Researcher: The target is a bacterial HTH ArsR-type domain-containing protein, with this sequence: MKQYQHPTADQITLPCVLHALSDPVRLNYVQCLAQSECEQSCGAIPTPVAKSTMSHHIRVLREAGIIHIRPFGTQSLISLRSDELEKKFPGVLTSVLKAVKSTDVIEQV

The starting design is a 79-residue minibinder: QSPMQRLEDLIKLAEKLGISEDEFDEAMEEIYDAMEYMSAKKAVSKFIRKNPKYRKLAKVWKKETGEDMTDVLAYVANN

Predicted structure:
């Protein structure tokens, strides 16, 4: 059974968050999660990469503390840890997502 | 060529050699689990040694690209 490990708020670091957000696929994925307001199944957000590549990206986001993953039946449900990130790094995630909306991320991929 | 593009190419080659996406995903999960106890490079190398399909994949990859599959996967696992 899949057991997901997530960093505690104390374990989340700014360099790790910034590294996780530095990839166009991960950045677009986080933007989509931010717009949805609710949990999404792992495959619900379309991506331009193979499944194993996306699994890697999701692992990077999880280990950075940006997303939470919980098992739900045969699915994994993903949500954004935005409140915790905003509390620890005020303005960082929101500024990045604002910049993404004003820039066409598709050109970077 | 970006490291993520190398991963995409490797997955495509794996599929041509009979390693499904699901199998590849499970292999990476096993490698990540081993990284609790060893470096990424060692975990990948150990996995490849124990799995004939992945030994074949590594050989074909090296022949076609000149790169060591262990280095590709270890870089991905660390980044």
């Amino acid at each position: 059974m899949k057991q997901y490990q997530h960093p505690t708020a104390d374990q989340i670091t700014l360099p790790c968050v910034l590294h996780a957000l530095s990839d166009p696929v991960r950045l677009n994925y986080v933007q989509c999660l931010a717009q949805s307001e609710c949990e999404q199944s792992c495959g619900a957000i379309p991506t331009p990469v193979a499944k194993s590549t996306m699994s890697h990206h999701i692992r990077v986001l999880r280990e950075a503390g940006i997303i939470h993953i919980r098992p739900f039946g045969t699915q994994s449900l993903i949500s954004l840890r935005s409140d915790e990130l905003e509390k620890k790094f005020p303005g960082v995630l929101t500024s990045v997502l604002k910049a993404v909306k004003s820039t066409d991320v598709i050109e970077q991929v | 060529q970006s490291p993520m593009q190398r991963l995409e190419d490797l997955i495509k080659l794996a599929e041509k050699l009979g390693i499904s996406e699901d199998e590849f995903d499970e292999a990476m999960e096993e490698i990540y689990d081993a990284m609790e106890y060893m470096s990424a490079k060692k975990a990948v190398s150990k996995f490849i040694r124990k799995n004939p399909k992945y030994r074949k994949l590594a050989k074909v990859w090296k022949k076609e690209t000149g790169e060591d599959m262990t280095d590709v996967l270890a870089y991905v696992a660390n980044n």

Where do they meet?

Modeller: Mainly along target residues 49 to 62, a short loop and the helix after it, with His19 also involved. The binder contributes helices 1, 2 and 5 and its tail. All structures and outcomes here are computed predictions, not laboratory measurements.

Researcher: The first round is Asn79→Ser, in the binder's tail, where the backbone hydrogen-bonds to target His19. What is the predicted consequence?

Modeller: Reduced binding, with no reliable pose. Serine could offer the same backbone bond, so that contact doesn't explain it.

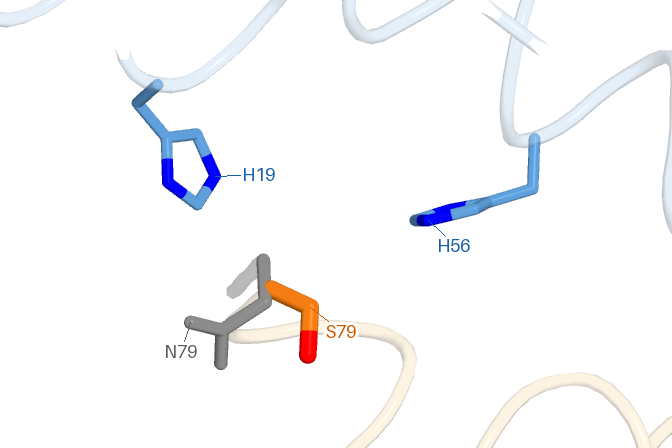
Asn79→Ser near target His19 and His56, with the old side chain gray, the new orange and target residues blue. These views use one predicted model apiece and draw its polar contacts as dashes; the text follows the consensus of the predictions, so the two can differ.

Researcher: Binder Leu7, in helix 1, rests against target Thr53. Is Leu7→Ala predicted to strengthen or weaken binding?

Modeller: To weaken it. The placement becomes uncertain, probably because alanine is too small to cover Thr53.

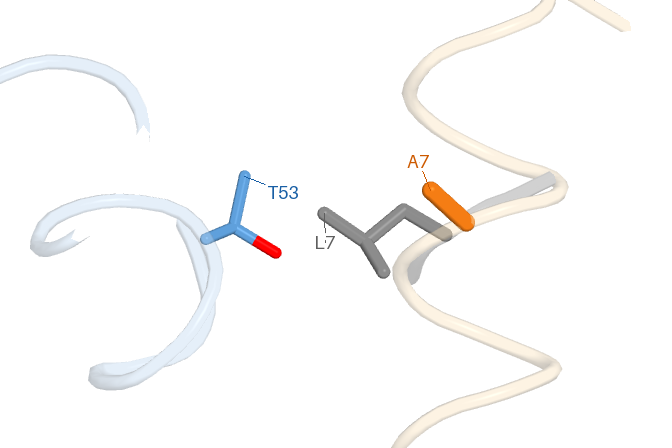
Leu7→Ala beside target Thr53.

Researcher: Next is Glu15→Lys + Glu21→Asp + Val76→Met. Glu15 has no lasting target contact, Glu21's backbone bonds to target Ser52, and Val76 packs and backbone-bonds against target His56. Does the modelled hold loosen?

Modeller: Yes, and no convincing pose emerges. The three swaps' effects can't be separated.

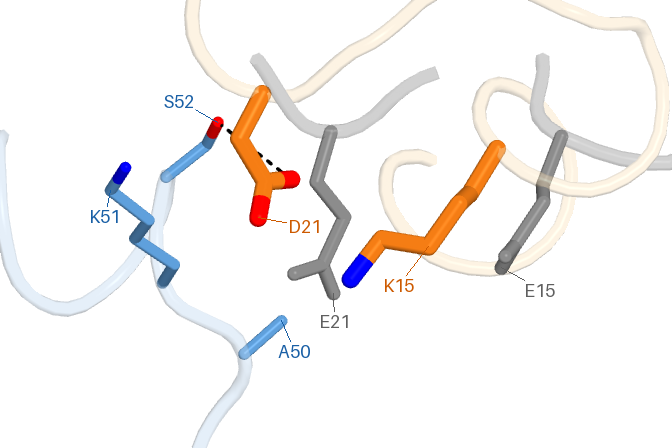
Glu21→Asp and Glu15→Lys, with target Ala50, Lys51 and Ser52.

Researcher: Binder Glu8 lies against target Val49, Ala50 and Thr53, hydrogen-bonding to Ala50's backbone and to Thr53. Does Glu8→Leu help or harm predicted binding?

Modeller: It harms it, leaving the pose unsettled. Leucine's side chain cannot hydrogen-bond, which likely matters here.

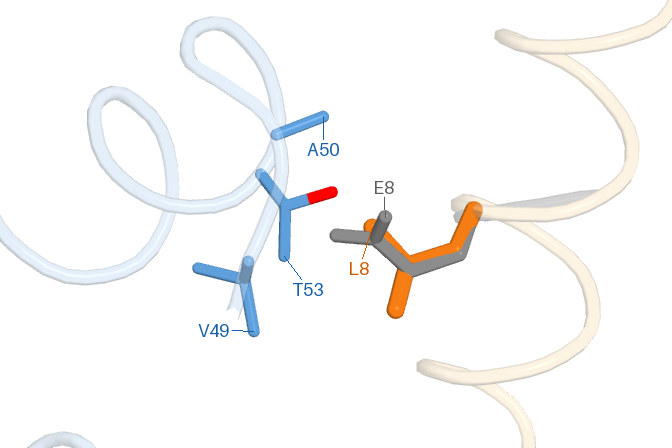
Glu8→Leu overlaid on the earlier pose, with target Val49, Ala50 and Thr53.

Researcher: Binder Glu29, in helix 2, has no consistent target contact. What is expected from Glu29→Trp?

Modeller: Greatly enhanced binding, making this the best design so far. Tryptophan grazes target Ser55 and Arg62, and binder Asp25 now leans on target Lys51. The large ring may steady the interface's edge, though such light contacts hardly explain the size of the gain.

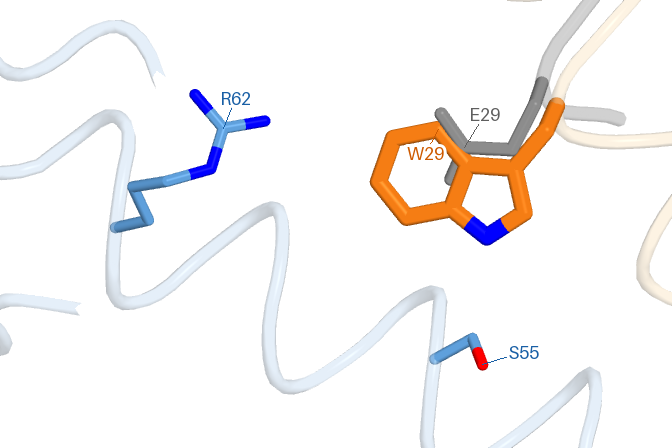
Glu29→Trp with target Ser55 and Arg62.

Researcher: With Trp29 kept, take Glu8→Asp + Tyr32→Trp + Ala77→Pro. Glu8 bonds to target Ala50 and Thr53, while Tyr32's side chain and Ala77's backbone meet target Arg59. Stronger or weaker?

Modeller: Predicted to be much weaker, with no dependable pose. Aspartate shortens the reach, tryptophan adds bulk and proline can distort a helix; any could contribute.

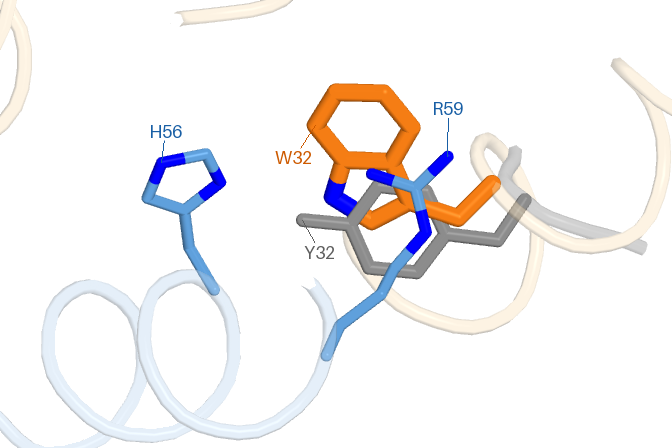
Tyr32→Trp overlaid on the earlier pose, with target His56 and Arg59.

Researcher: Now Leu7→Ile + Ile11→Trp + Asp22→Tyr. The old residues touch target Thr53, Ala50 and Lys51 respectively, the last through a salt bridge. Is the hold reduced?

Modeller: Yes, sharply in the prediction, and the placement is unclear. Losing the charge pair or crowding the target loop could be responsible, but neither is isolated.

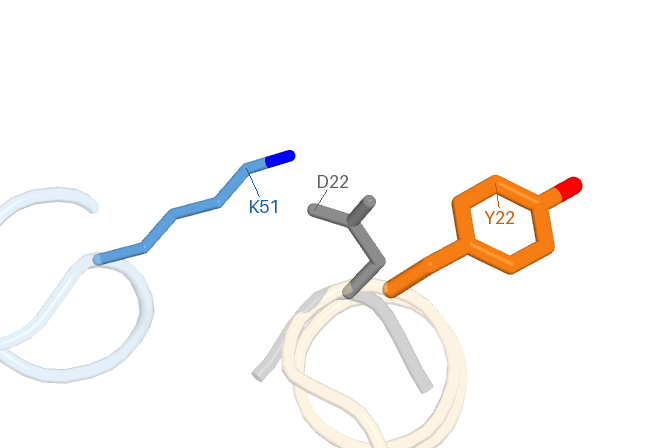
Asp22→Tyr overlaid on the earlier pose, with target Lys51.

Researcher: Does Glu8→Ile, replacing the hydrogen-bond partner of target Ala50 and Thr53, help or harm?

Modeller: It badly harms predicted binding, with no trustworthy pose. As with leucine, hydrophobic bulk apparently cannot substitute for the carboxylate.

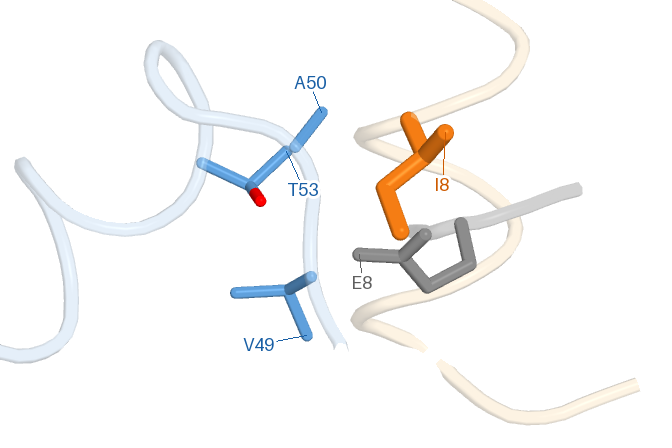
Glu8→Ile with target Val49, Ala50 and Thr53.

Researcher: Binder Tyr32 sits against target Arg59. Summarise the effect of Tyr32→Lys.

Modeller: Greatly reduced binding is predicted, without a settled pose. Lysine removes a flat ring and brings positive charge near arginine, both plausible costs.

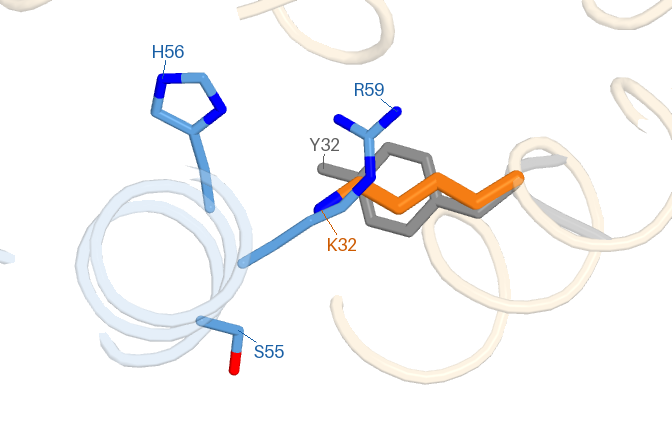
Tyr32→Lys overlaid on the earlier pose, with target Ser55, His56 and Arg59.

Researcher: In the Trp29 design, binder Glu21 hydrogen-bonds to target Lys51's backbone. Does Glu21→Asp alone strengthen or weaken binding?

Modeller: It is predicted to strengthen it, giving the best design so far. Asp21 nestles against target Ala50 and Lys51, bonding to the backbones of Lys51 and Ser52 and to Ser52's side chain, though binder Asp25 leaves Lys51. The shorter carboxylate seems well placed to cap the target helix's start, where backbone NH groups need partners. This swap also appeared in an earlier losing trio, so a group's result needn't apply to each member.

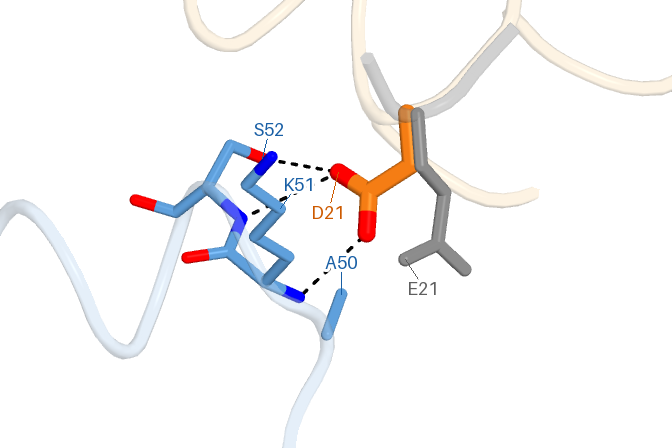
Glu21→Asp with target Ala50, Lys51 and Ser52.

Researcher: Onto that go Leu7→Phe + Glu26→Asp + Met35→His. Leu7 touches target Thr53, Glu26 has no steady partner, and Met35 brushes target Arg59. Does the hold slacken?

Modeller: No, the modelled hold becomes firmer, and all three join the best design so far. Phe7 covers target Ser52 and Thr53, and binder Trp29 gains a hydrogen bond to target Ser55. Asp26 and His35 make no lasting contact. The ring's wider coverage is a plausible cause, but credit belongs to the group.

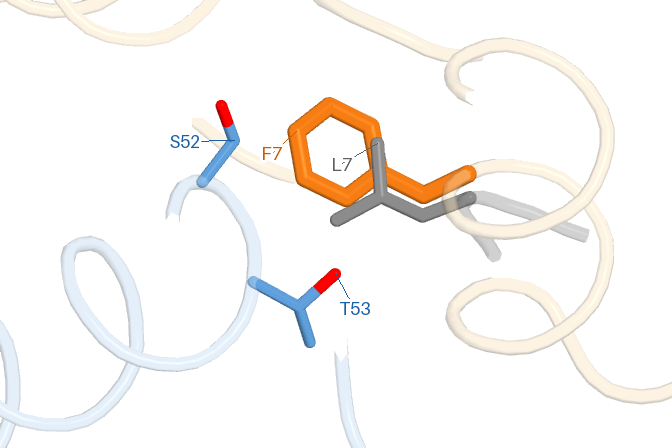
Leu7→Phe with target Ser52 and Thr53.

Researcher: With Phe7 spanning target Ser52 and Thr53, does Phe7→Tyr help or harm?

Modeller: It harms predicted binding. Tyrosine keeps only Thr53, while binder Ile11 loses its packing on Ser52, and Asp21 and Asp25 lose their backbone bonds to it. The added hydroxyl may disturb a snug fit.

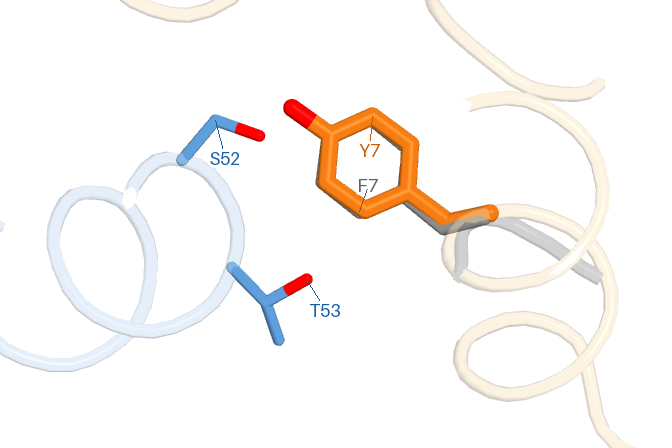
Phe7→Tyr with target Ser52 and Thr53.

Researcher: What follows from Tyr32→Asp, replacing the ring against target Arg59?

Modeller: Reduced binding is predicted. Asp32 still touches Arg59 and adds a salt bridge, but the binder's Phe7 loses target Ser52 and Trp29 loses its Ser55 bond. Neither charge matches tyrosine, suggesting that the ring's packing matters more.

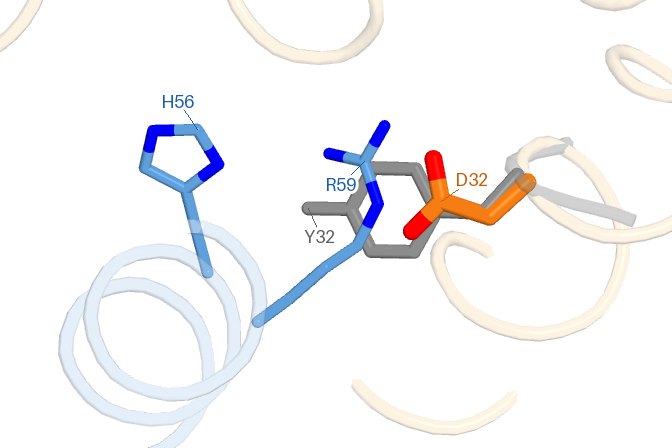
Tyr32→Asp with target His56 and Arg59.

Researcher: Binder Phe24, in helix 2, only skims target Ser52. Is Phe24→Tyr expected to strengthen or weaken binding?

Modeller: To weaken it. Tyr24 presses on Ser52, but binder Phe7 loses that contact, so the rings may compete for space.

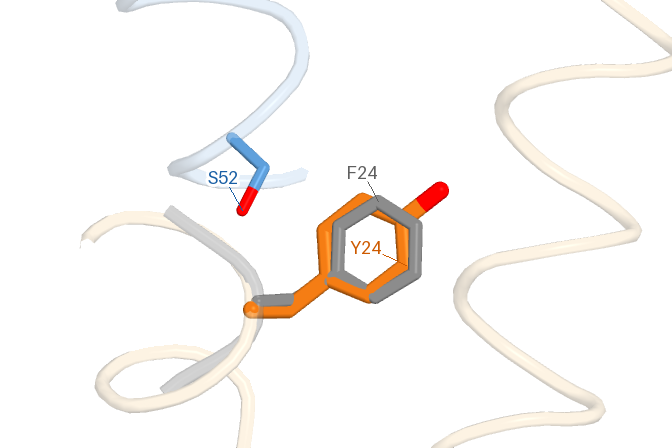
Phe24→Tyr beside target Ser52.

Researcher: Binder Asp21 hydrogen-bonds to target Lys51 and Ser52. Does Asp21→Met reduce the hold?

Modeller: Yes, the predicted hold falls steeply. Methionine merely grazes target residues 50 to 52. Binder Phe24 and Asp25 gain packing on Ser52 and Lys51 respectively, but Ile11 and Asp25 lose theirs on Ser52, and Trp29's Ser55 bond goes. The carboxylate likely anchors this whole patch.

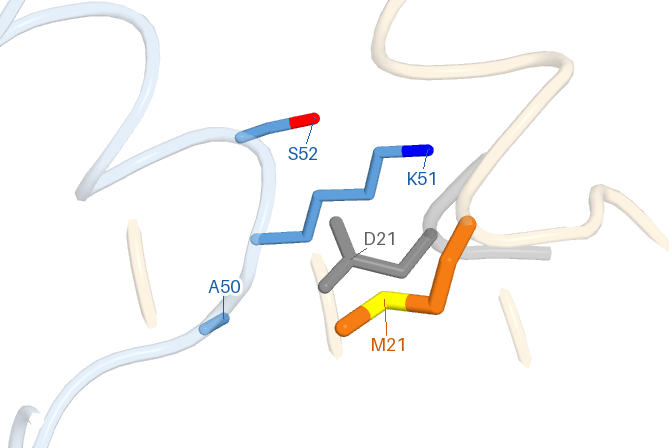
Asp21→Met with target Ala50, Lys51 and Ser52.

Researcher: Binder Ile11, in helix 1, fits against target Ala50 and Ser52. Does Ile11→Val help or harm?

Modeller: It harms modelled binding. Valine scarcely reaches either, and binder Asp21 and Asp25 lose their backbone bonds to Ser52. One missing carbon seems enough to loosen the fit.

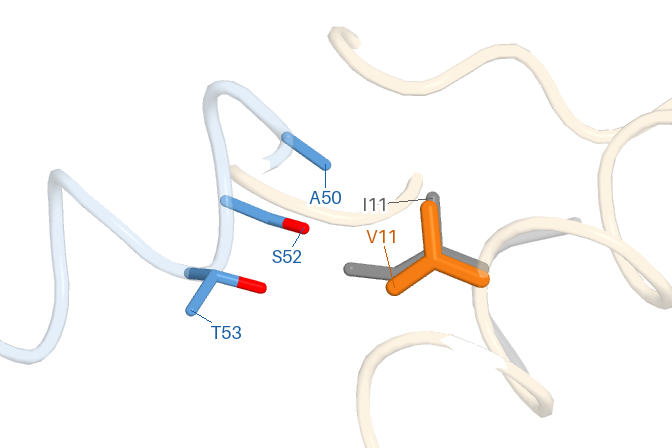
Ile11→Val with target Ala50, Ser52 and Thr53.

Researcher: What is predicted for Phe7→Thr, replacing the ring over target Ser52 and Thr53?

Modeller: Greatly reduced binding. Threonine just brushes Thr53, and Ser52 loses the same contacts with binder Ile11, Asp21 and Asp25 as with tyrosine. Like alanine, it is probably too small.

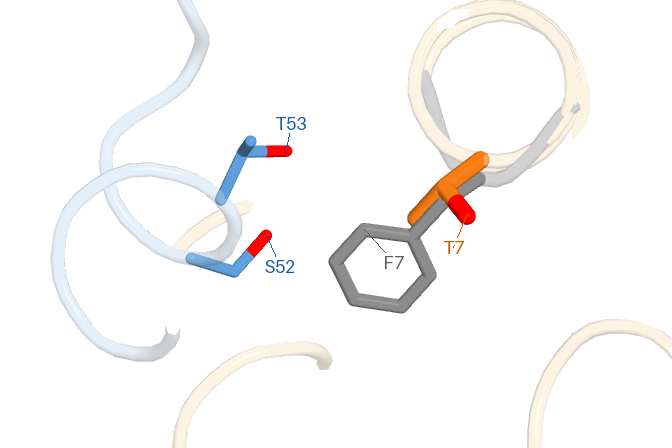
Phe7→Thr with target Ser52 and Thr53.

Researcher: Consider Phe7→Leu + Trp29→Glu + Ala77→Phe. Phe7 covers target Ser52 and Thr53, Trp29 bonds to target Ser55, and Ala77's backbone bonds to target Arg59. Stronger or weaker?

Modeller: Predicted to be weaker. Leu7 reaches only Thr53, Phe77 has no steady partner, and binder Val76 loses its backbone bond to target His56. Glu29 forms salt bridges with target Lys2 and Arg59, which apparently don't offset the combined losses.

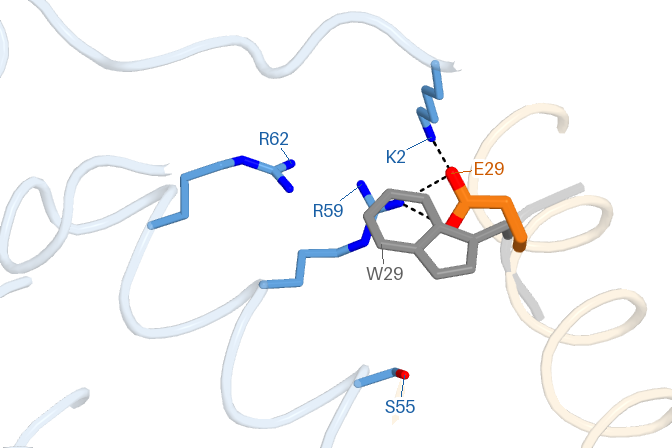
Trp29→Glu with target Lys2, Ser55, Arg59 and Arg62.

Researcher: Take Met4→Phe + Glu8→Asp + Ile11→Leu. Met4 touches target His56, Glu8 engages Val49, Ala50 and Thr53, and Ile11 meets Ala50 and Ser52. Does the hold loosen?

Modeller: Yes, greatly in the prediction. Phe4 reaches His56 and His57, but Asp8 keeps only the Thr53 bond and Leu11 only Ser52. Binder Tyr32 and Asn79 gain bonds to His56, and Asn79 another to target Arg26, while Ala77 loses Arg59. Releasing the Val49–Ala50 loop may outweigh the gains, though no swap is isolated.

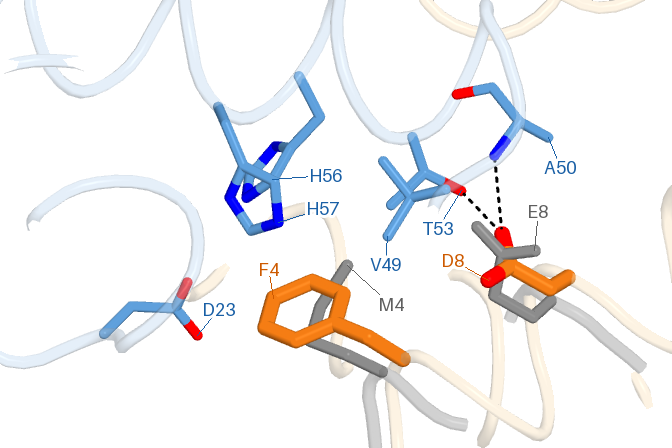
Met4→Phe and Glu8→Asp, with target Asp23, Val49, Ala50, Thr53, His56 and His57.

Researcher: Which design comes out best overall?

Modeller: The one carrying Leu7→Phe + Glu21→Asp + Glu26→Asp + Glu29→Trp + Met35→His. Its interface is confidently modelled, and its predicted binding is far better than the start's.

Its sequence is: QSPMQRFEDLIKLAEKLGISDDEFDDAMWEIYDAHEYMSAKKAVSKFIRKNPKYRKLAKVWKKETGEDMTDVLAYVANN

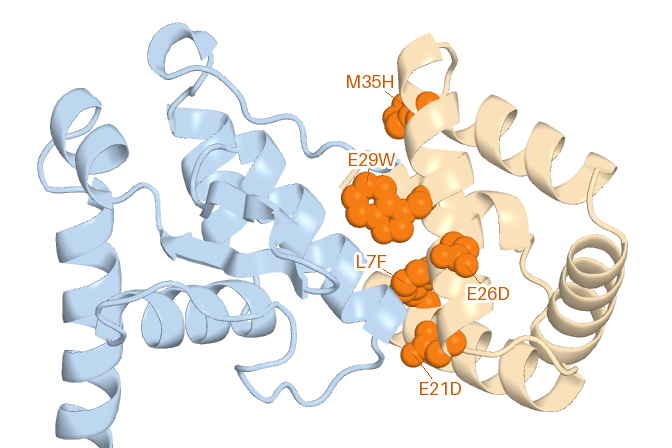
The final complex, with the target pale blue, the binder pale orange and side chains changed from the start as orange spheres.

Researcher: What does this target want from a binder?

Modeller: The predictions favor carboxylates of the right length around the start of the target helix: binder Glu8 for Ala50 and Thr53, and Asp21 for Lys51 and Ser52. Between them, they favor close hydrophobic packing from Phe7 and Ile11, with Phe24 left as it is. Further along, they favor aromatic rings, Trp29 by target Ser55 and Tyr32 against Arg59.

Supporting contacts, less directly tested, come from binder Asp22 to target Lys51, Asp25 to Ser52 and Ser55, Met4 to His56, and the backbones of Val76, Ala77 and Asn79 to His56, Arg59 and His19.

The predictions disfavor hydrophobic replacements at binder positions 8 and 21, smaller side chains at 7 and 11, added hydroxyls on the rings at 7 and 24, and trading Tyr32 for a charge, even one that makes a salt bridge.